# Mutating a nanobody against a bacterial acyl-CoA thioesterase

The target was a bacterial acyl-CoA thioesterase: MTNAKGKTPSESAVVTRYLVMPQQANPQGTAFGGAIMGWIDMVAAMAAERHCGTEVVTAGIDSLSFKAPIRIGDHVVLEAAVNYVSRSSMEVGVRVTREDPATGISQLATTAYLTLVALDKDKNPVTAPALVPKTDEEKRRYENAKRRVQQRKERLRQQA

The starting nanobody, numbered sequentially along its chain, was: ELQLVESGGGLVQAGGSLTVSCAASGRLSSYHFTGWSRQAPGKERELVAGILRSGATIYADTVKGRFTISRDNAKNTLYLQMNSLKPEDTAMYYCAAVRFEGLQGSSAYWGQGTQVTVSG

Predicted starting complex, target first:
Amino acid sequence: MTNAKGKTPSESAVVTRYLVMPQQANPQGTAFGGAIMGWIDMVAAMAAERHCGTEVVTAGIDSLSFKAPIRIGDHVVLEAAVNYVSRSSMEVGVRVTREDPATGISQLATTAYLTLVALDKDKNPVTAPALVPKTDEEKRRYENAKRRVQQRKERLRQQA
Amino acid sequence: ELQLVESGGGLVQAGGSLTVSCAASGRLSSYHFTGWSRQAPGKERELVAGILRSGATIYADTVKGRFTISRDNAKNTLYLQMNSLKPEDTAMYYCAAVRFEGLQGSSAYWGQGTQVTVSG
Repeated sequence: MTNAKGKTPSESAVVTRYLVMPQQANPQGTAFGGAIMGWIDMVAAMAAERHCGTEVVTAGIDSLSFKAPIRIGDHVVLEAAVNYVSRSSMEVGVRVTREDPATGISQLATTAYLTLVALDKDKNPVTAPALVPKTDEEKRRYENAKRRVQQRKERLRQQA
Repeated sequence: ELQLVESGGGLVQAGGSLTVSCAASGRLSSYHFTGWSRQAPGKERELVAGILRSGATIYADTVKGRFTISRDNAKNTLYLQMNSLKPEDTAMYYCAAVRFEGLQGSSAYWGQGTQVTVSG
């Protein structure tokens, strides 16, 4: 039970595997990036919901670059974890790996960082439970996310 | 079945601006993803920009800061405002929408595309 102490990233982490089917593909046989983004958003929402226990909404996504093509017949593995929490906002990182099941070769396709906001039943922001990183890896992700959050705030202030 | 019709493409000088539009036959706001992809000759189709059901926008790194996606839900129209255009932005631009159907199903809908050519 973590009510008073918050929750670790691992307690809400989500791992999901999808098969890329023709319905998700461009004419050339590569997965449509929009379908992949839909999966990313869904898996990120699940991790955030598991952390905060309430409805969530995606408020933002950092820009993406796909590092490897994803093709029909590939498995796409999405690993989501809450990296950072500030009041009602959560940063969720999603690591997207493509795997060719015939060869077993696996490649990082992209990493996405999403900002999700916890909502109460009236759709107002509500405070999310604290995040308590435990492992060295979780602590590193926390510090990296804290820097990203600060950079996003700086960009917004300079664009005002 | 959702129909998507792009318009507004054309020839433009480098550094110029252009807006492309996508008229939809149904409610775009009900789709999990609506957005734009592009395909240059001899290259793979790539995602340019999108809007999630929540309204959150996403951009490819190559266009961030230059392109702005928006959606008018009353008109069922998706827009892409393209500024500071470069010859590398020359491509056929396709409107797309994705709806998830059940646990693993999804469908992507595509328009026929509108050509954007950037010279100079």

All structures and binding effects described here were predicted by computation, not measured in a laboratory.

1. L52S/A56L, both in CDR2, was predicted to diminish binding sharply relative to the starting design, which remained the reference. Binder L52 had rested against target D41 and I61, and binder A56 against target T58. The candidate could not be placed reliably on the target, so its contacts were unknown, but a small polar serine probably could not replace leucine's packing.

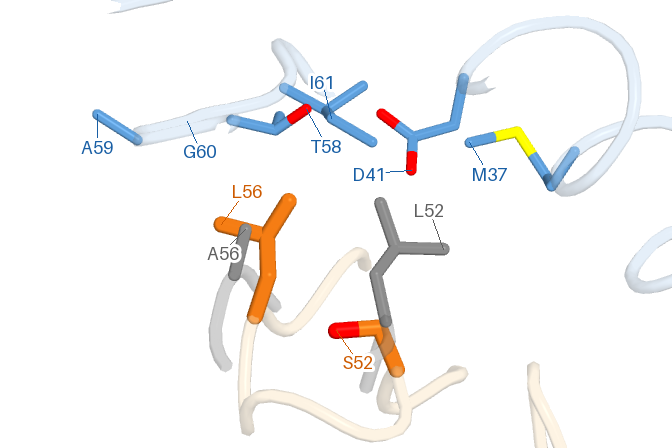
L52S and A56L near target D41, T58 and I61, with old side chains gray, new ones orange and target residues blue. Here and below, any dashes link polar atoms that lie close in one sampled model; some don't hold up in repeat predictions, and the text doesn't count them.

2. L52H/A108Q greatly underperformed the reference in silico. The histidine kept contact with target I61 and hydrogen-bonded to D41, while the glutamine in CDR3 bonded to the backbone of target Q23 and lay against F32. However, binder A56, V98 and F100 lost their packing on target T58, A35 and W39, respectively. The new hydrogen bonds may not have repaid that loss.

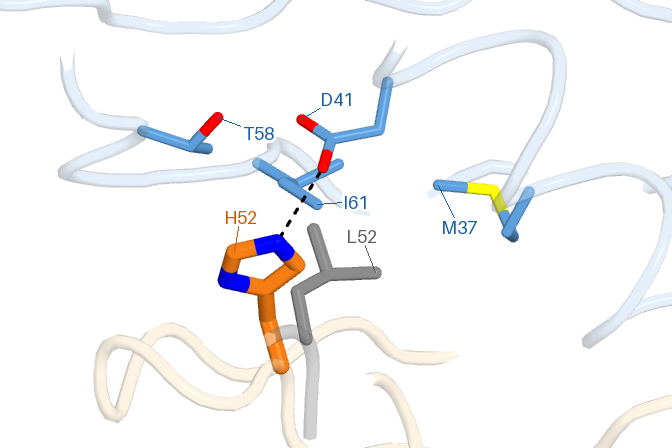
L52H among target M37, D41, T58 and I61.

3. F33M/A108P left predicted binding essentially unchanged and was not kept. In CDR1, methionine preserved the phenylalanine's contacts with target G34 and M37 but not F32. Proline packed against that same F32, which alanine had only grazed. Gains and losses, including binder S106's lost hydrogen bond to target Q24, may have cancelled.

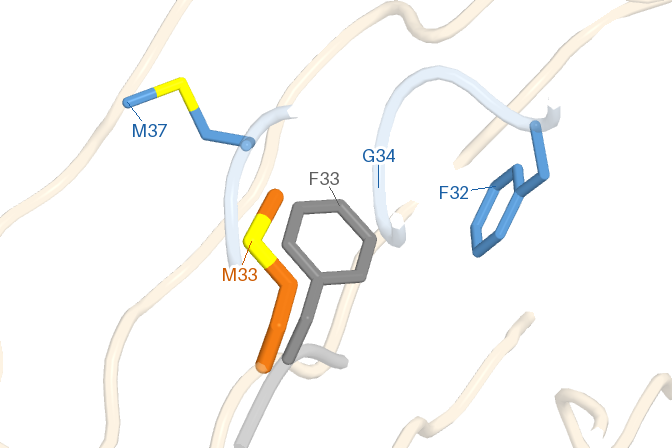
F33M beside target F32, G34 and M37.

4. I58G/S107T/A108V was predicted to boost binding and became the reference. Valine settled against target Q24 and F32, where alanine had made little contact. Glycine gave up isoleucine's packing on target M37, I61 and L64, although binder L47 now reached L64. Position 107 still only brushed target Q23. Better coverage of the target's F32 ring was a plausible benefit, but no mutation was tested alone.

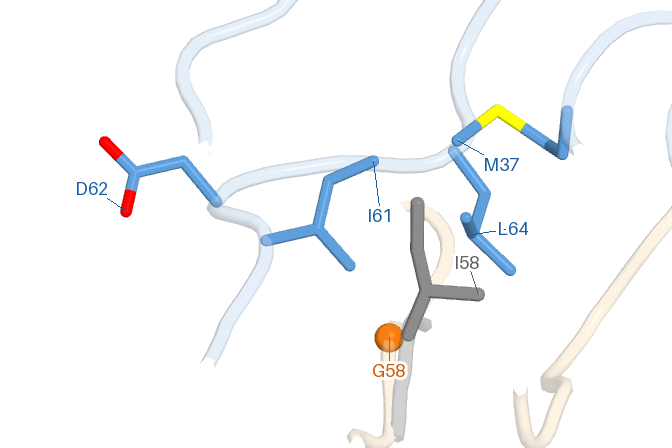
I58G near target M37, I61, D62 and L64.

5. S30D/G58I/S106A performed about as well as the new reference in silico and was set aside. Position 30 had no stable target contact in either form. The restored isoleucine again met target M37 and I61, and A106 hydrogen-bonded through its backbone to target Q24, previously serine's partner. This suggested that neither glycine at 58 nor a hydroxyl at 106 was essential.

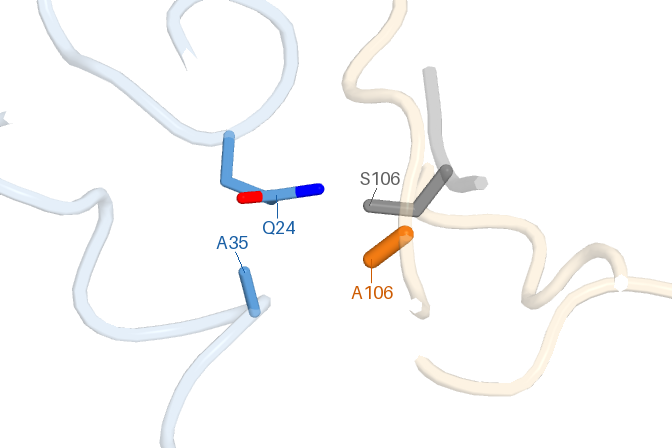
S106A beside target Q24 and A35.

6. With G50T/S54R, predicted binding fell steeply. Threonine added packing on target L64, which glycine had hardly reached. Arginine lay against target V57 but forfeited serine's hydrogen bond to the T58 backbone and brought its positive charge near target K123. That repulsion and the missing bond could have contributed, as could crowding at binder position 50.

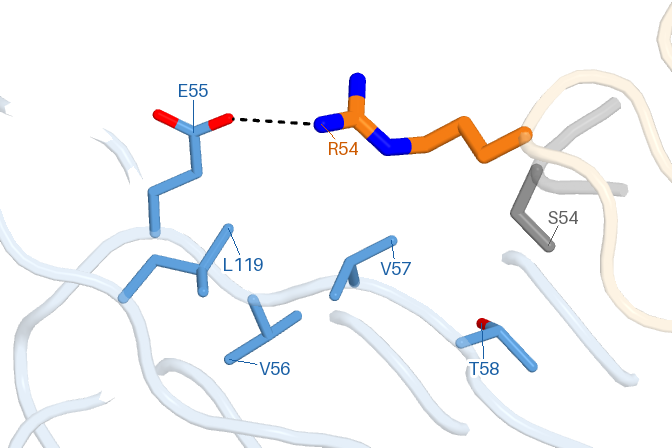
S54R near target E55, V56, V57, T58 and L119.

7. F33Y/A56S/T57N underperformed by a wide margin in silico. In the reference, binder F33 contacted target F32, G34 and M37, binder A56 lay along target T58 to G60, and binder T57 skimmed target I61. No dependable model of the new complex emerged. Adding hydroxyls at two packed positions may have been costly, since buried polar groups need hydrogen-bond partners.

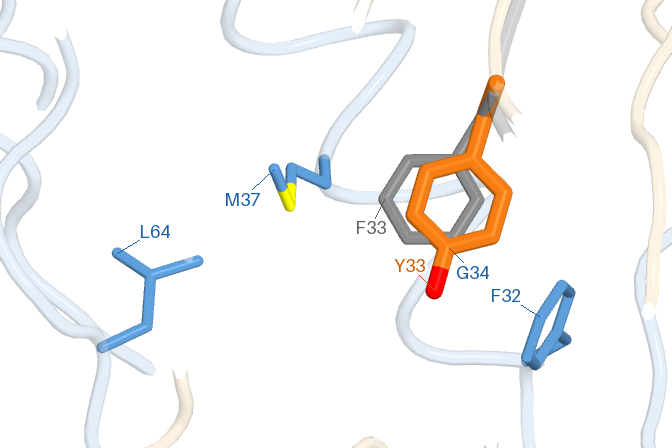
F33Y among target F32, G34, M37 and L64.

8. T57I/G58N/S106K was predicted to diminish binding. Position 57 stayed marginal, while asparagine gained contact with target M37 and a hydrogen bond to the D62 backbone. Lysine stretched across target Q24, A35 and W39 but lost serine's hydrogen bond to Q24. A charge beside this partly nonpolar patch may have been unwelcome, though binder L47 and A56 also lost contacts.

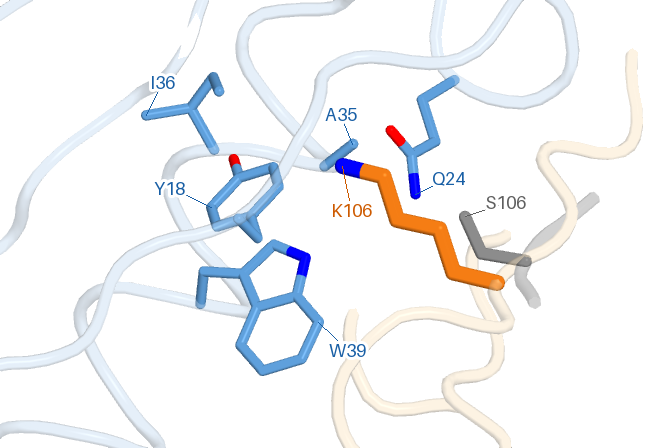
S106K among target Y18, Q24, A35, I36 and W39.

9. F33I/G50D/Y59F fell far below the reference in silico and yielded no trustworthy binding arrangement. Binder Y59 had bonded to target L64 through its backbone, which phenylalanine could also do in principle. Likelier problems were removing the aromatic ring that met target F32, G34 and M37, or putting a charged aspartate next to the hydrophobic L64.

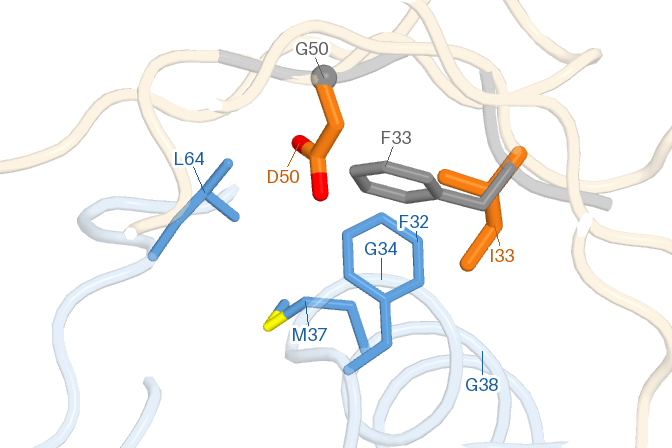
F33I and G50D laid onto the reference's pose, near target F32, G34, M37, G38 and L64.

10. G50P/V108L was expected to diminish binding greatly. Leucine retained valine's contacts with target Q24 and F32, and proline pressed more closely on target L64 than glycine had. Elsewhere, hydrogen bonds to target L64 and S65 disappeared, as did packing on A35. The mutated residues' own contacts did not explain the drop, though proline may have distorted the CDR2 backbone.

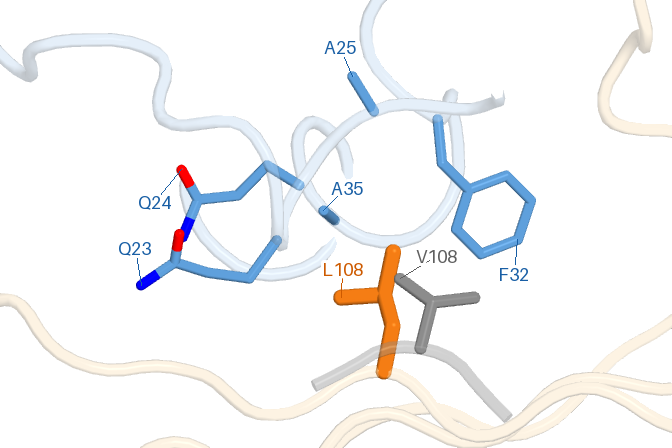
V108L beside target Q23, Q24, A25, F32 and A35.

11. A56L/S106T/V108M underperformed heavily in silico. Leucine shifted position 56's contacts along the target strand, leaving T58 and reaching I61. Threonine touched target Q24 without serine's hydrogen bond, and methionine added target A25 to valine's partners. Binder L47, Y59 and D61 meanwhile lost interactions with target L64 and S65, suggesting that the extra bulk disturbed the wider fit.

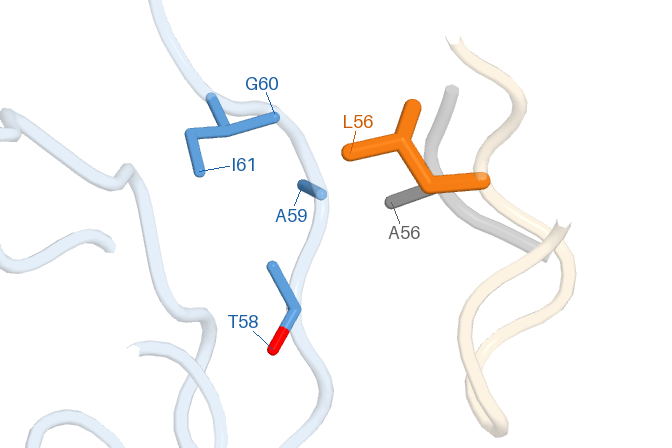
A56L along target T58, A59, G60 and I61.

12. For L52S/G58F/V108A, the prediction was a large loss of binding. The mutations removed the leucine that lay on target D41, shortened the valine covering target Q24 and F32, and introduced a bulky ring near target I61 and L64. The modelled complex was too uncertain to show which mattered.

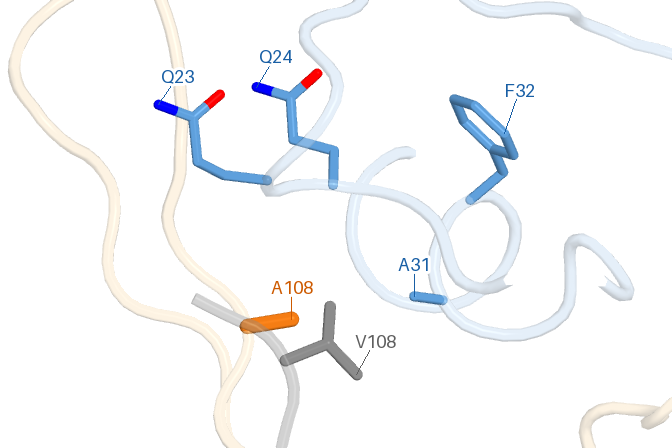
V108A near target Q23, Q24, A31 and F32.

13. H32Y/S54T/Q104F was predicted to diminish binding severely. Unlike histidine, tyrosine engaged the target, contacting G38 and hydrogen-bonding to D41. Threonine preserved the bond to the target T58 backbone. Phenylalanine, however, lost glutamine's hydrogen bonds with target L19 and Q24, so weaker CDR3 anchoring may have outweighed the new CDR1 contacts.

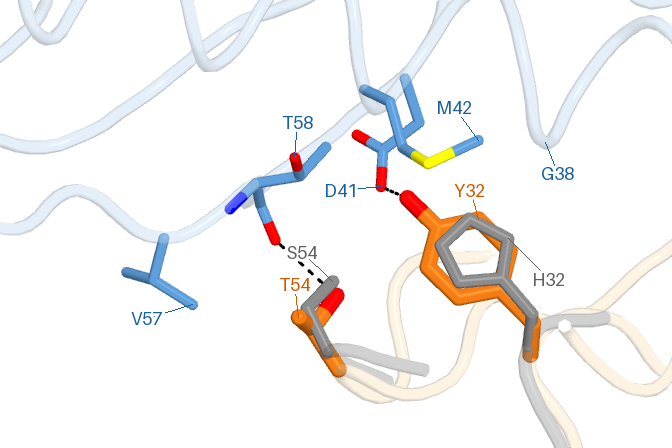
H32Y and S54T near target G38, D41, M42, V57 and T58.

14. F33M/L52I/V108M trailed the reference badly in silico, with no reliable placement on the target. The replaced residues had covered target Q24, F32, G34, M37 and D41. All three substitutes were still hydrophobic, so shape probably mattered as well as polarity. F33M had been tolerated in candidate 3, pointing tentatively to the other mutations or the combination.

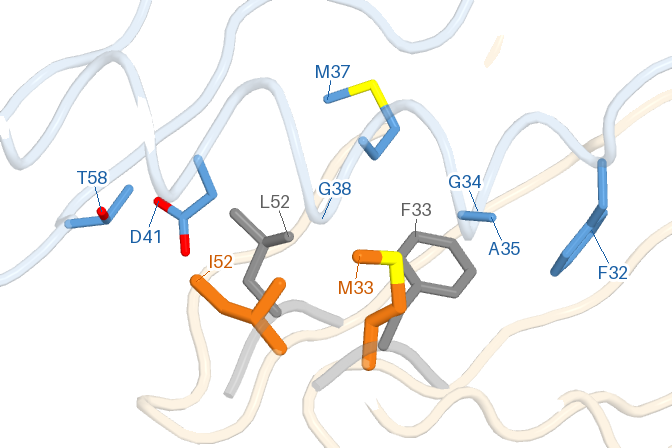
F33M and L52I laid onto the reference's pose, near target F32, G34, M37, D41 and T58.

15. F33P/A56L strongly underperformed in silico. Proline kept only target G34 of phenylalanine's partners, abandoning F32 and M37. Leucine traded target A59 for I61, and nearby binder S54 lost its hydrogen bond to the target T58 backbone. Both the missing ring and a crowded CDR2 were plausible causes.

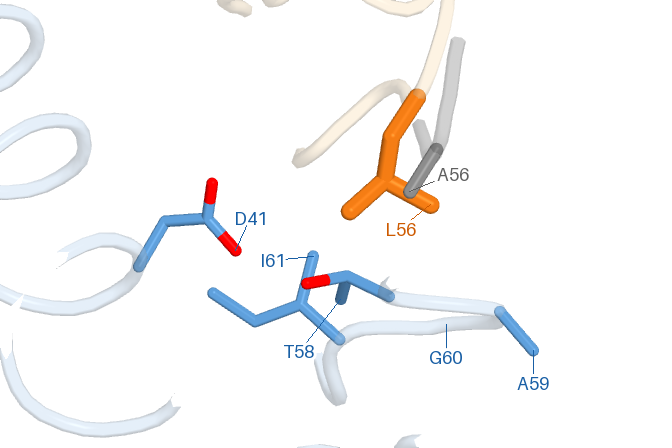
A56L beside target D41 and T58 to I61.

16. F100L/S106A outperformed the reference, still candidate 4, in silico and was adopted. Binder F100 had packed only against target M42 in that design, whereas leucine reached G38, W39 and M42. Alanine held target Q24 through a backbone hydrogen bond and also touched W39. Leucine may have fitted the helix surface better, with alanine adding nonpolar cover. S106A had appeared in the neutral candidate 5, but neither mutation was isolated.

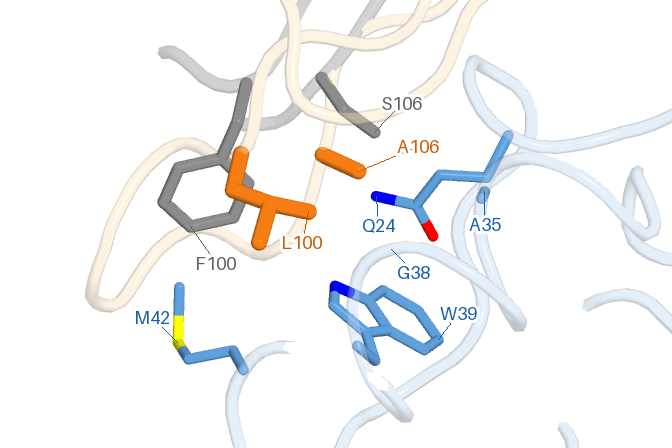
F100L and S106A among target Q24, A35, G38, W39 and M42.

The best design was candidate 16, carrying I58G/F100L/S106A/S107T/A108V. Its complex was modelled with confidence, and it was predicted to bind far better than the starting nanobody: ELQLVESGGGLVQAGGSLTVSCAASGRLSSYHFTGWSRQAPGKERELVAGILRSGATGYADTVKGRFTISRDNAKNTLYLQMNSLKPEDTAMYYCAAVRLEGLQGATVYWGQGTQVTVSG

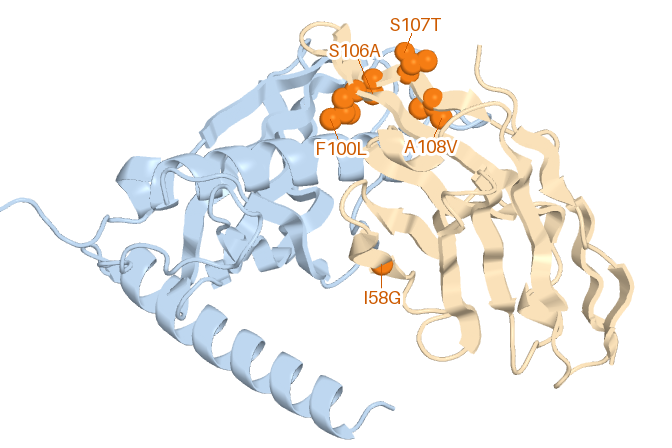
The whole final complex, with the target pale blue, the binder pale orange and side chains that differ from the start as orange spheres.

The predictions favored a binder that covered target F32 and the adjoining helix, G33 to M42, with nonpolar side chains. Binder F33, L47, A96, V98, V108 and W110 gathered around target F32, while binder L100 and A106 met target W39. Backbone hydrogen bonds from binder G105 and A106 tied CDR3 to target W39 and Q24. The preferred combination had leucine at 100, alanine at 106 and a compact valine at 108. Phenylalanine suited position 33, where only methionine was ever tolerated as a substitute.

In CDR2, the predictions favored glycine at 50, leucine at 52 against target D41, serine at 54 bonded to the target T58 backbone, and a small alanine at 56. Every candidate altering one of these fared far worse, although always with accompanying mutations. Position 58 seemed more permissive, and the backbone bond from binder Y59 to target L64 appeared dispensable. With the same caution about combined mutations, the changes to avoid were added bulk at 50 or 56, charge at 50, 54 or 106, long side chains at 108, and loss of the hydrogen bonds made by binder Q104.